User: Which surface does this nanobody cover on its target, the ArsA HSP20-like domain-containing protein from an unclassified Methanoregula?

Target: MTAGRPEENSTFDPPVHISYHGRECHICVDLPDTTEEQIRIDLEKTALTLSIIRDGSVDKKIIRIPGELRLFRKKVTSGVLEIVLEKPVTGG

Starting nanobody: QVQLQESGGGLVQAGGSLRLSCAVSGIDASYWNVYWYRQAPGKQRELVAIIFRDGDTHYADSAKGRFTISRDNTKNTVYLQMDNLKPEDTAVYYCNADRPIDEYWGQGTQVTVSS

Modelled complex:
């Protein structure tokens, strides 16, 4: 039995709100005490991994997204991360 | 079958150097973020270094200036070069590869630094 706090008992599950506006998917995440420099976003076809990189640890949240999207912008304002994803432009 | 296999650990005198390797099979490591963690007895596992799939790196404060993470894509292997080692670096070192929805861990390699 380890004497320290187990990582399995810690939960990183910030509140997330997703809304859709035309070709854009807007994701807002409540991240108090977090700066843009600590935030990494990795996209896959149906998922986004949000990583918060701290000294000695990384907290991760997987956010399911519809279809293949690309990152248009991210910004942190007053403890809220806004991610805007957009559908790729098609030639047709 | 995905496998991460750490190697390069051992006993070294303080001030010495070691290079750890994380040999990756079953996936192309260049598309994954790869992490080195370490865990000493009775302590929580802690992040040491990251190499991101775009090639950027991050180091914990305890590692900055002494450790270097790198990737050799031709060998599908990630390295942790550890210089100026100290007794407090004694730990089992683990590599970890992840991307959305997938994560793999190695079995660990022991590093012991004698004073």
């Amino acid at each position: 039995m380890t004497a320290g706090r187990p990582e399995e008992n810690s939960t990183f599950d910030p509140p997330v709100h997703i809304s859709y506006h035309g070709r854009e998917c807007h994701i807002c995440v409540d991240l108090p005490d977090t700066t843009e420099e600590q935030i990494r976003i990795d996209l896959e076809k149906t998922a986004l991994t949000l990583s918060i990189i701290r000294d000695g640890s990384v907290d991760k949240k997987i956010i399911r997204i519809p279809g293949e999207l690309r990152l248009f912008r991210k910004k942190v304002t007053s403890g809220v991360l806004e991610i805007v994803l957009e559908k790729p432009v098609t030639g047709g | 079958q995905v496998q991460l296999q750490e190697s390069g650990g051992g006993l070294v005198q303080a001030g010495g150097s070691l290079r750890l390797s994380c040999a990756v099979s079953g996936i192309d490591a260049s598309y994954w973020n790869v992490y080195w963690y370490r865990q000493a007895p009775g302590k929580q596992r802690e992040l040491v270094a990251i190499i991101f799939r775009d090639g950027d790196t991050h180091y914990a404060d305890s590692a900055k200036g002494r450790f270097t993470i790198s990737r050799d894509n031709t060998k599908n292997t990630v390295y942790l070069q550890m210089d100026n080692l100290k007794p407090e670096d004694t730990a089992v070192y683990y590599c970890n590869a992840d991307r959305p929805i997938d994560e793999y861990w190695g079995q660990g390699t022991q590093v012991t630094v004698s004073s």

Advisor: It covers a patch of strands and loops where the target's hydrophobic I53 and V58 lie among charged R40, D42, E44 and K60. Numbering is sequential along each chain, with no antibody scheme. All structures and binding effects here are computed, not measured.

User: What do I50→S and D54→S in the binder's CDR2 do, together with D98→H in CDR3?

Advisor: Predicted binding is greatly reduced from that of the parent, meaning the best design so far. In the parent, I50 rests against target I53, while D54 and D98 form salt bridges with target R40 and K60. The replacements remove a hydrophobic side chain and both negative charges, but no reliable complex emerges to show which loss matters.

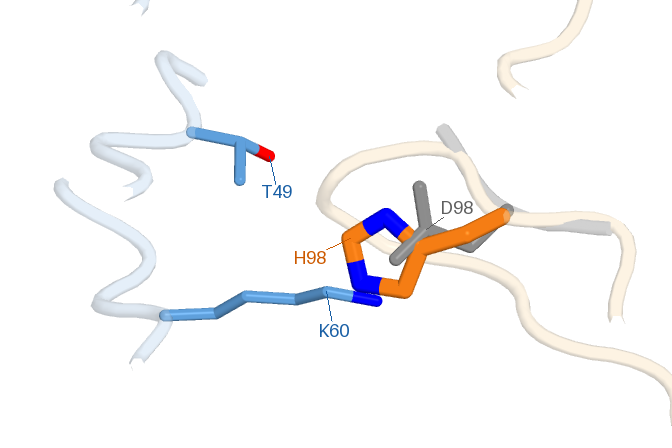
D98→H overlaid on the parent's pose near target T49 and K60, with the old side chain gray, the new one orange and target residues blue. These views use one predicted model apiece and draw its polar contacts as dashes; the text goes by what most predictions agree on, which may be fewer bonds.

User: How about I50→E, F52→W and R53→N, all in CDR2?

Advisor: This design scores far below the parent. Binder F52 normally lies against target R40 and I53, and binder R53 pairs with target D42 and E44 while hydrogen-bonding to the L43 backbone. The new placement is uncertain, but losing that positive charge and putting an acid beside target I53 could both be costly.

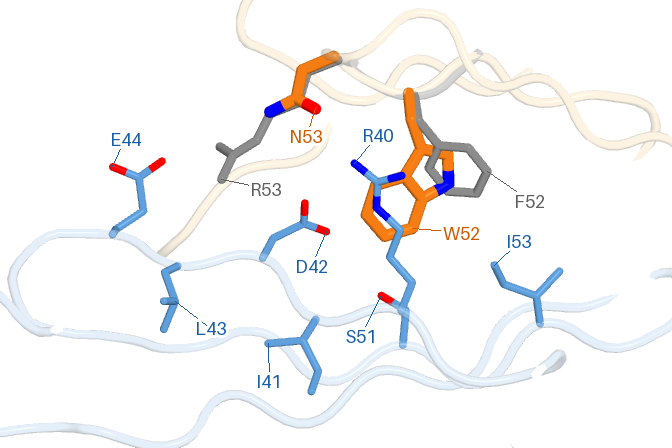
F52→W and R53→N overlaid on the parent's pose, with target R40, D42, L43, E44 and I53.

User: And N33→R in CDR1, with I50→D and H58→I in CDR2?

Advisor: The combination is computed to be strongly unfavorable. The parent's N33 hydrogen-bonds to target D42, and its I50 and H58 both lean on target I53. Aspartate may suit that hydrophobic spot poorly, though the new contacts cannot be trusted and no replacement is isolated.

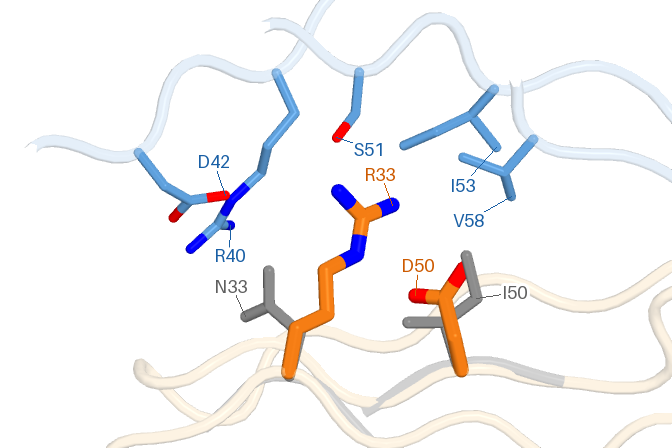
N33→R and I50→D overlaid on the parent's pose, with target R40, D42, I53 and V58.

User: What about V34→T in CDR1, with D56→I and H58→K in CDR2?

Advisor: Predicted binding is improved, and this design becomes the parent. Binder position 34 has no stable target contact before or after. I56 grazes target R40, where aspartate made no lasting contact, and K58 trades histidine's packing on target I53 for a hydrogen bond to the target's E37 backbone. Lysine's reach may help, but the gain belongs to the group.

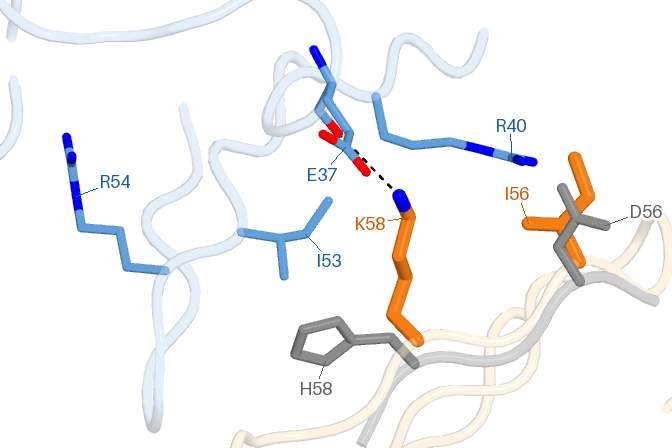
H58→K and D56→I with target E37, R40, I53 and R54.

User: What does I101→Y in CDR3 do?

Advisor: It scores above the parent and is carried forward. Isoleucine only brushes target A47, whereas tyrosine packs against target I62. Binder R53 also gains packing on target D42, and binder P100 on target A47, so the larger side chain may help seat the loops.

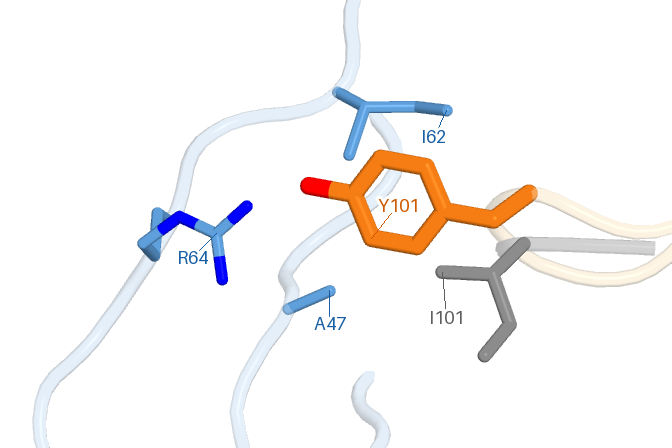
I101→Y with target A47, I62 and R64.

User: And Y101→L at that position?

Advisor: It is predicted to impair binding. Leucine contacts target A47 and I62, and binder P100 picks up target D42, but binder Y35 loses its hydrogen bond to target K60. Hydrophobic contact alone apparently does not replace what the ring provides.

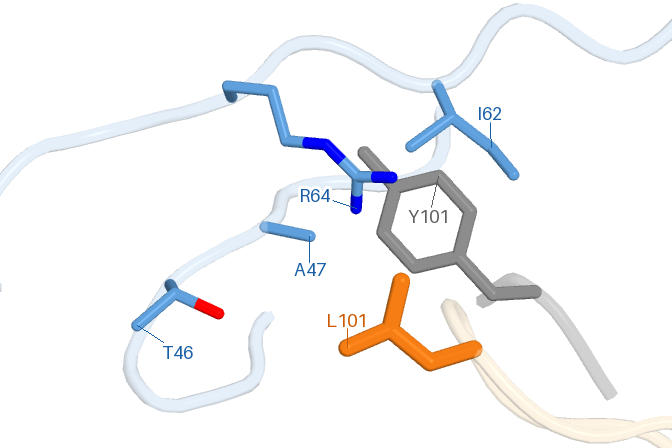
Y101→L with target T46, A47, I62 and R64.

User: How does Y101→F compare?

Advisor: Predicted binding is essentially unchanged, so the parent keeps tyrosine. Phenylalanine retains the contact with target I62 and also meets A47 and R64. This suggests that the aromatic ring matters more than the hydroxyl.

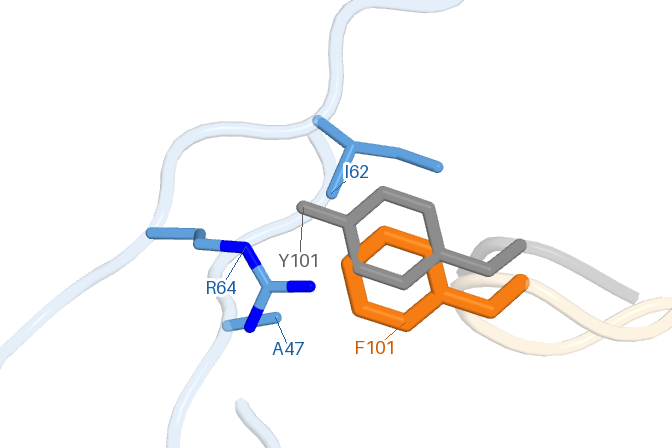
Y101→F with target A47, I62 and R64.

User: What happens with D54→S alone?

Advisor: The design scores far below the parent. Serine cannot reproduce this CDR2 aspartate's salt bridge to target R40, and the nanobody no longer has a dependable placement. That charge pair looks like an anchor, and its loss could be enough to explain the earlier combination containing D54→S.

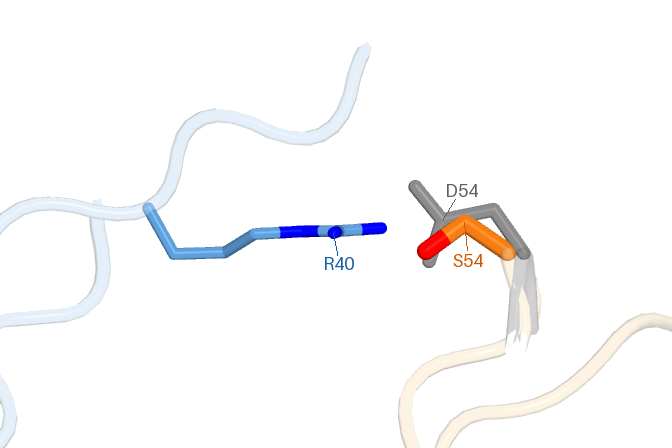
D54→S overlaid on the parent's pose beside target R40.

User: What about R99→P, Y101→F and E103→W in CDR3?

Advisor: Together they are predicted to impair binding severely. P99 gives up arginine's salt bridge to target E44, and W103 replaces a salt bridge to target R5 with packing. Binder Y35 also loses its hold on target K60, and binder R53 its packing on target D42. F101 again meets target A47, I62 and R64 and is neutral alone, so suspicion falls on the other two replacements.

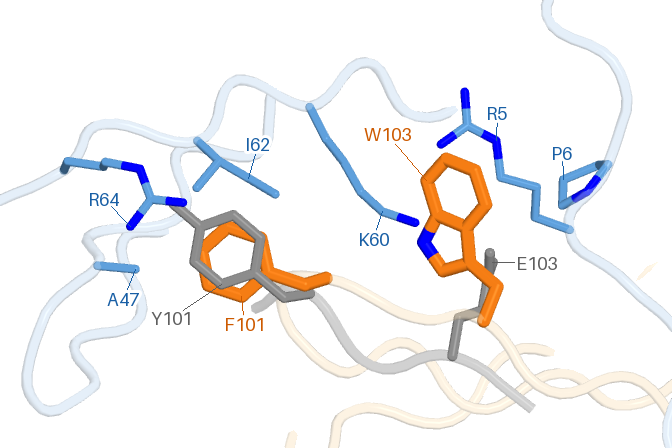
Y101→F and E103→W with target R5, A47, K60, I62 and R64.

User: How does I50→F in CDR2 fare?

Advisor: Predicted binding is sharply reduced. Phenylalanine sits against target I53 as isoleucine does, while binder R53 loses packing on target D42. The ring may be too bulky here, but the contacts do not explain so large a drop.

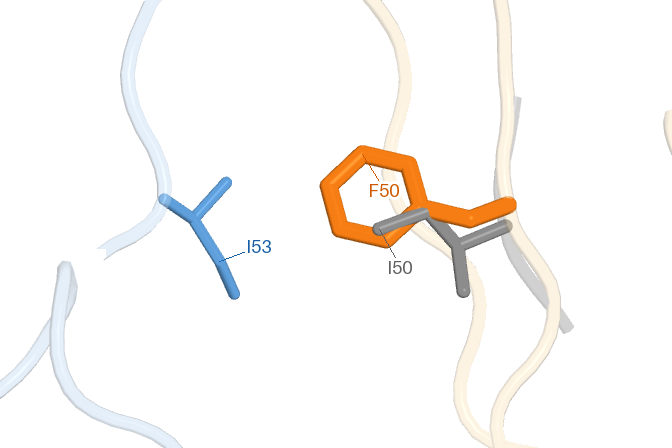
I50→F with target I53.

User: And D54→L?

Advisor: This replacement is computed to be highly unfavorable. Leucine is branched like aspartate but offers no charge to target R40, and no convincing complex is modelled. As with serine, the missing salt bridge is the likely cause.

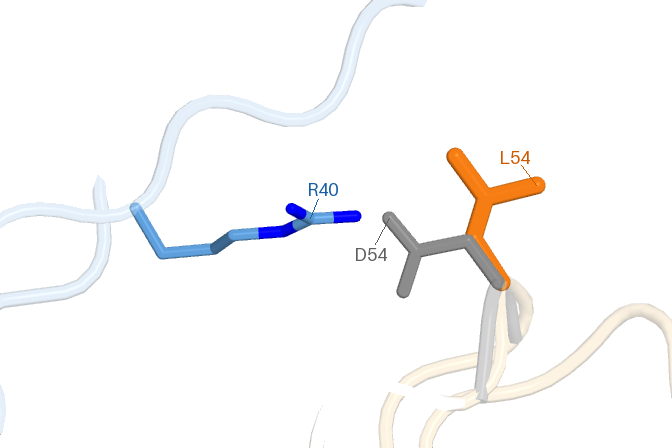
D54→L with target R40.

User: What do N33→L, F52→I and P100→V do, one in each CDR?

Advisor: The design scores far below the parent. Leucine cannot make N33's side-chain hydrogen bond to target D42, and isoleucine lacks the ring that covers target R40 and I53. Valine replaces a proline nestled against target E44, A47 and I62. The resulting pose is unreliable, and the three effects cannot be separated.

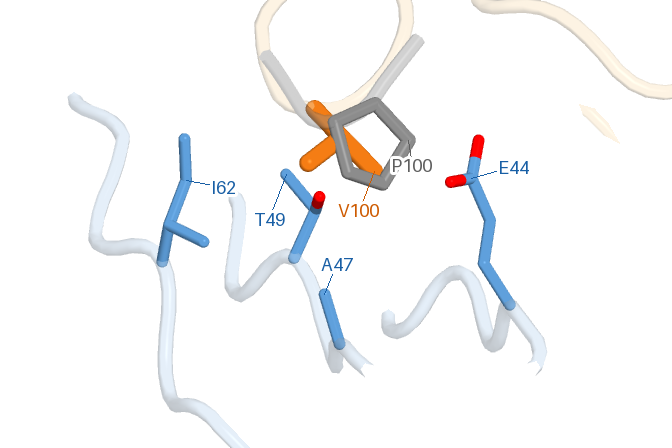
P100→V with target E44, A47, T49 and I62.

User: How about Y35→W in CDR1?

Advisor: It is predicted to impair binding greatly. Tyrosine both packs against and hydrogen-bonds to target K60. Tryptophan lies against target V58 instead, and binder R53 loses packing on target D42. Tyrosine's size and hydroxyl seem better matched to the lysine.

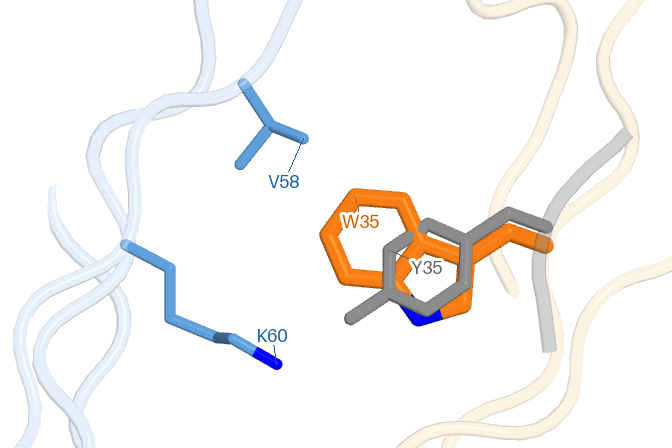
Y35→W with target V58 and K60.

User: What does Y101→G do?

Advisor: Predicted binding is reduced. Glycine scarcely reaches target I62, binder R99 loses its salt bridge to target E44, and binder P100 leaves target A47. This fits the idea that a ring at 101 supports neighboring CDR3 contacts as well as its own.

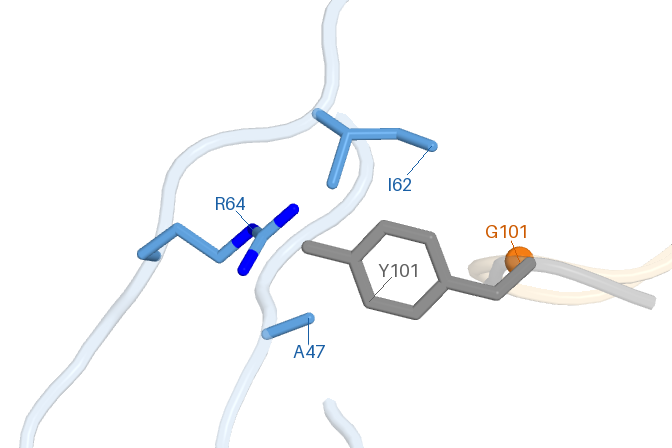
Y101→G with target A47, I62 and R64.

User: And F52→L and D54→N in CDR2, with E103→S in CDR3?

Advisor: This set is computed to be very unfavorable. It removes the ring against target R40 and I53, along with the acids paired with target R40 and R5. The new contacts are uncertain. Neutralizing D54 is a plausible cause given the single replacements there, though the others may contribute.

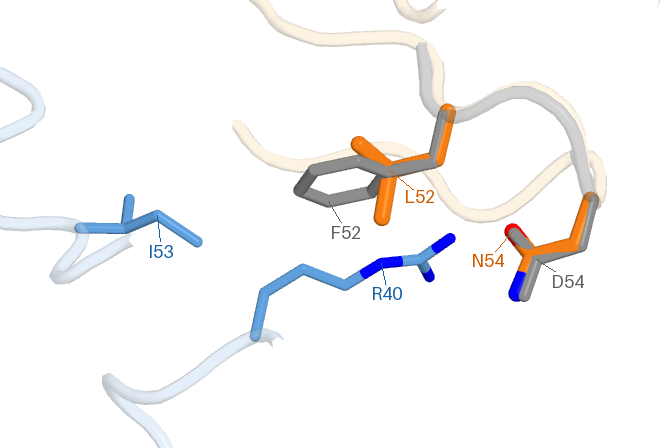
F52→L and D54→N overlaid on the parent's pose, with target R40 and I53.

User: What happens with P100→G in CDR3?

Advisor: It is predicted to improve binding and is kept. Proline packs against target E44, A47 and I62, whereas glycine only skims E44, T49 and I62. However, binder R99 now packs against target E44 in addition to their salt bridge. A more flexible backbone may let that arginine settle closer.

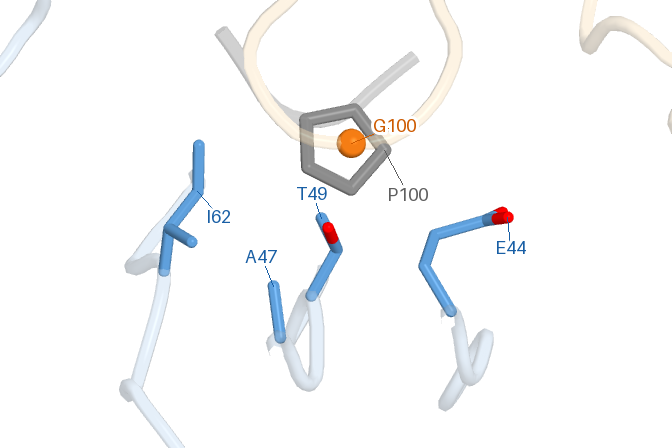
P100→G with target E44, A47, T49 and I62.

User: Which design is best overall?

Advisor: The one carrying V34→T, D56→I, H58→K, P100→G and I101→Y. It scores far above the start, and its interface is predicted with confidence.

Final nanobody: QVQLQESGGGLVQAGGSLRLSCAVSGIDASYWNTYWYRQAPGKQRELVAIIFRDGITKYADSAKGRFTISRDNTKNTVYLQMDNLKPEDTAVYYCNADRGYDEYWGQGTQVTVSS

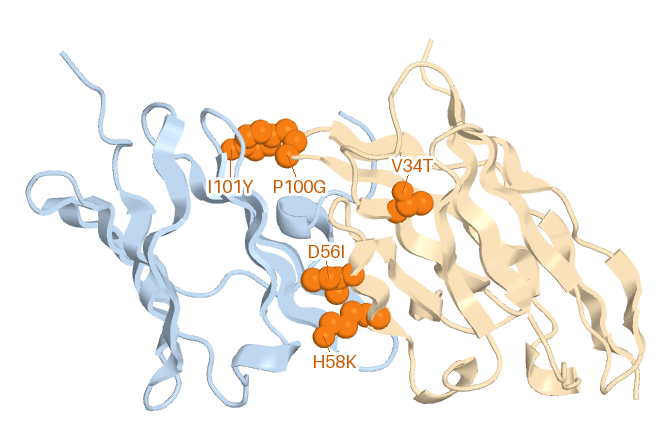
The whole final complex, with the target pale blue, the binder pale orange and side chains that differ from the start as orange spheres.

User: What does this target want from a binder?

Advisor: The predictions favor complementary charges around closely fitted hydrophobic contacts. Binder D54 pairs with target R40, R53 with target D42 and E44, D98 with target K60, and R99 with target E44. Of these, only D54 is probed alone.

For packing, they favor an aliphatic I50 and an aromatic F52 over target I53, and tyrosine or phenylalanine at 101 against target A47, I62 and R64. Binder Y35 and N33 supply hydrogen bonds to target K60 and D42, while framework L47 and D61 lie along target D55 to V58. Glycine is preferred to proline at 100, despite touching the target less.

The predictions argue against neutralizing binder D54, enlarging I50 to phenylalanine or Y35 to tryptophan, and removing the ring at 101.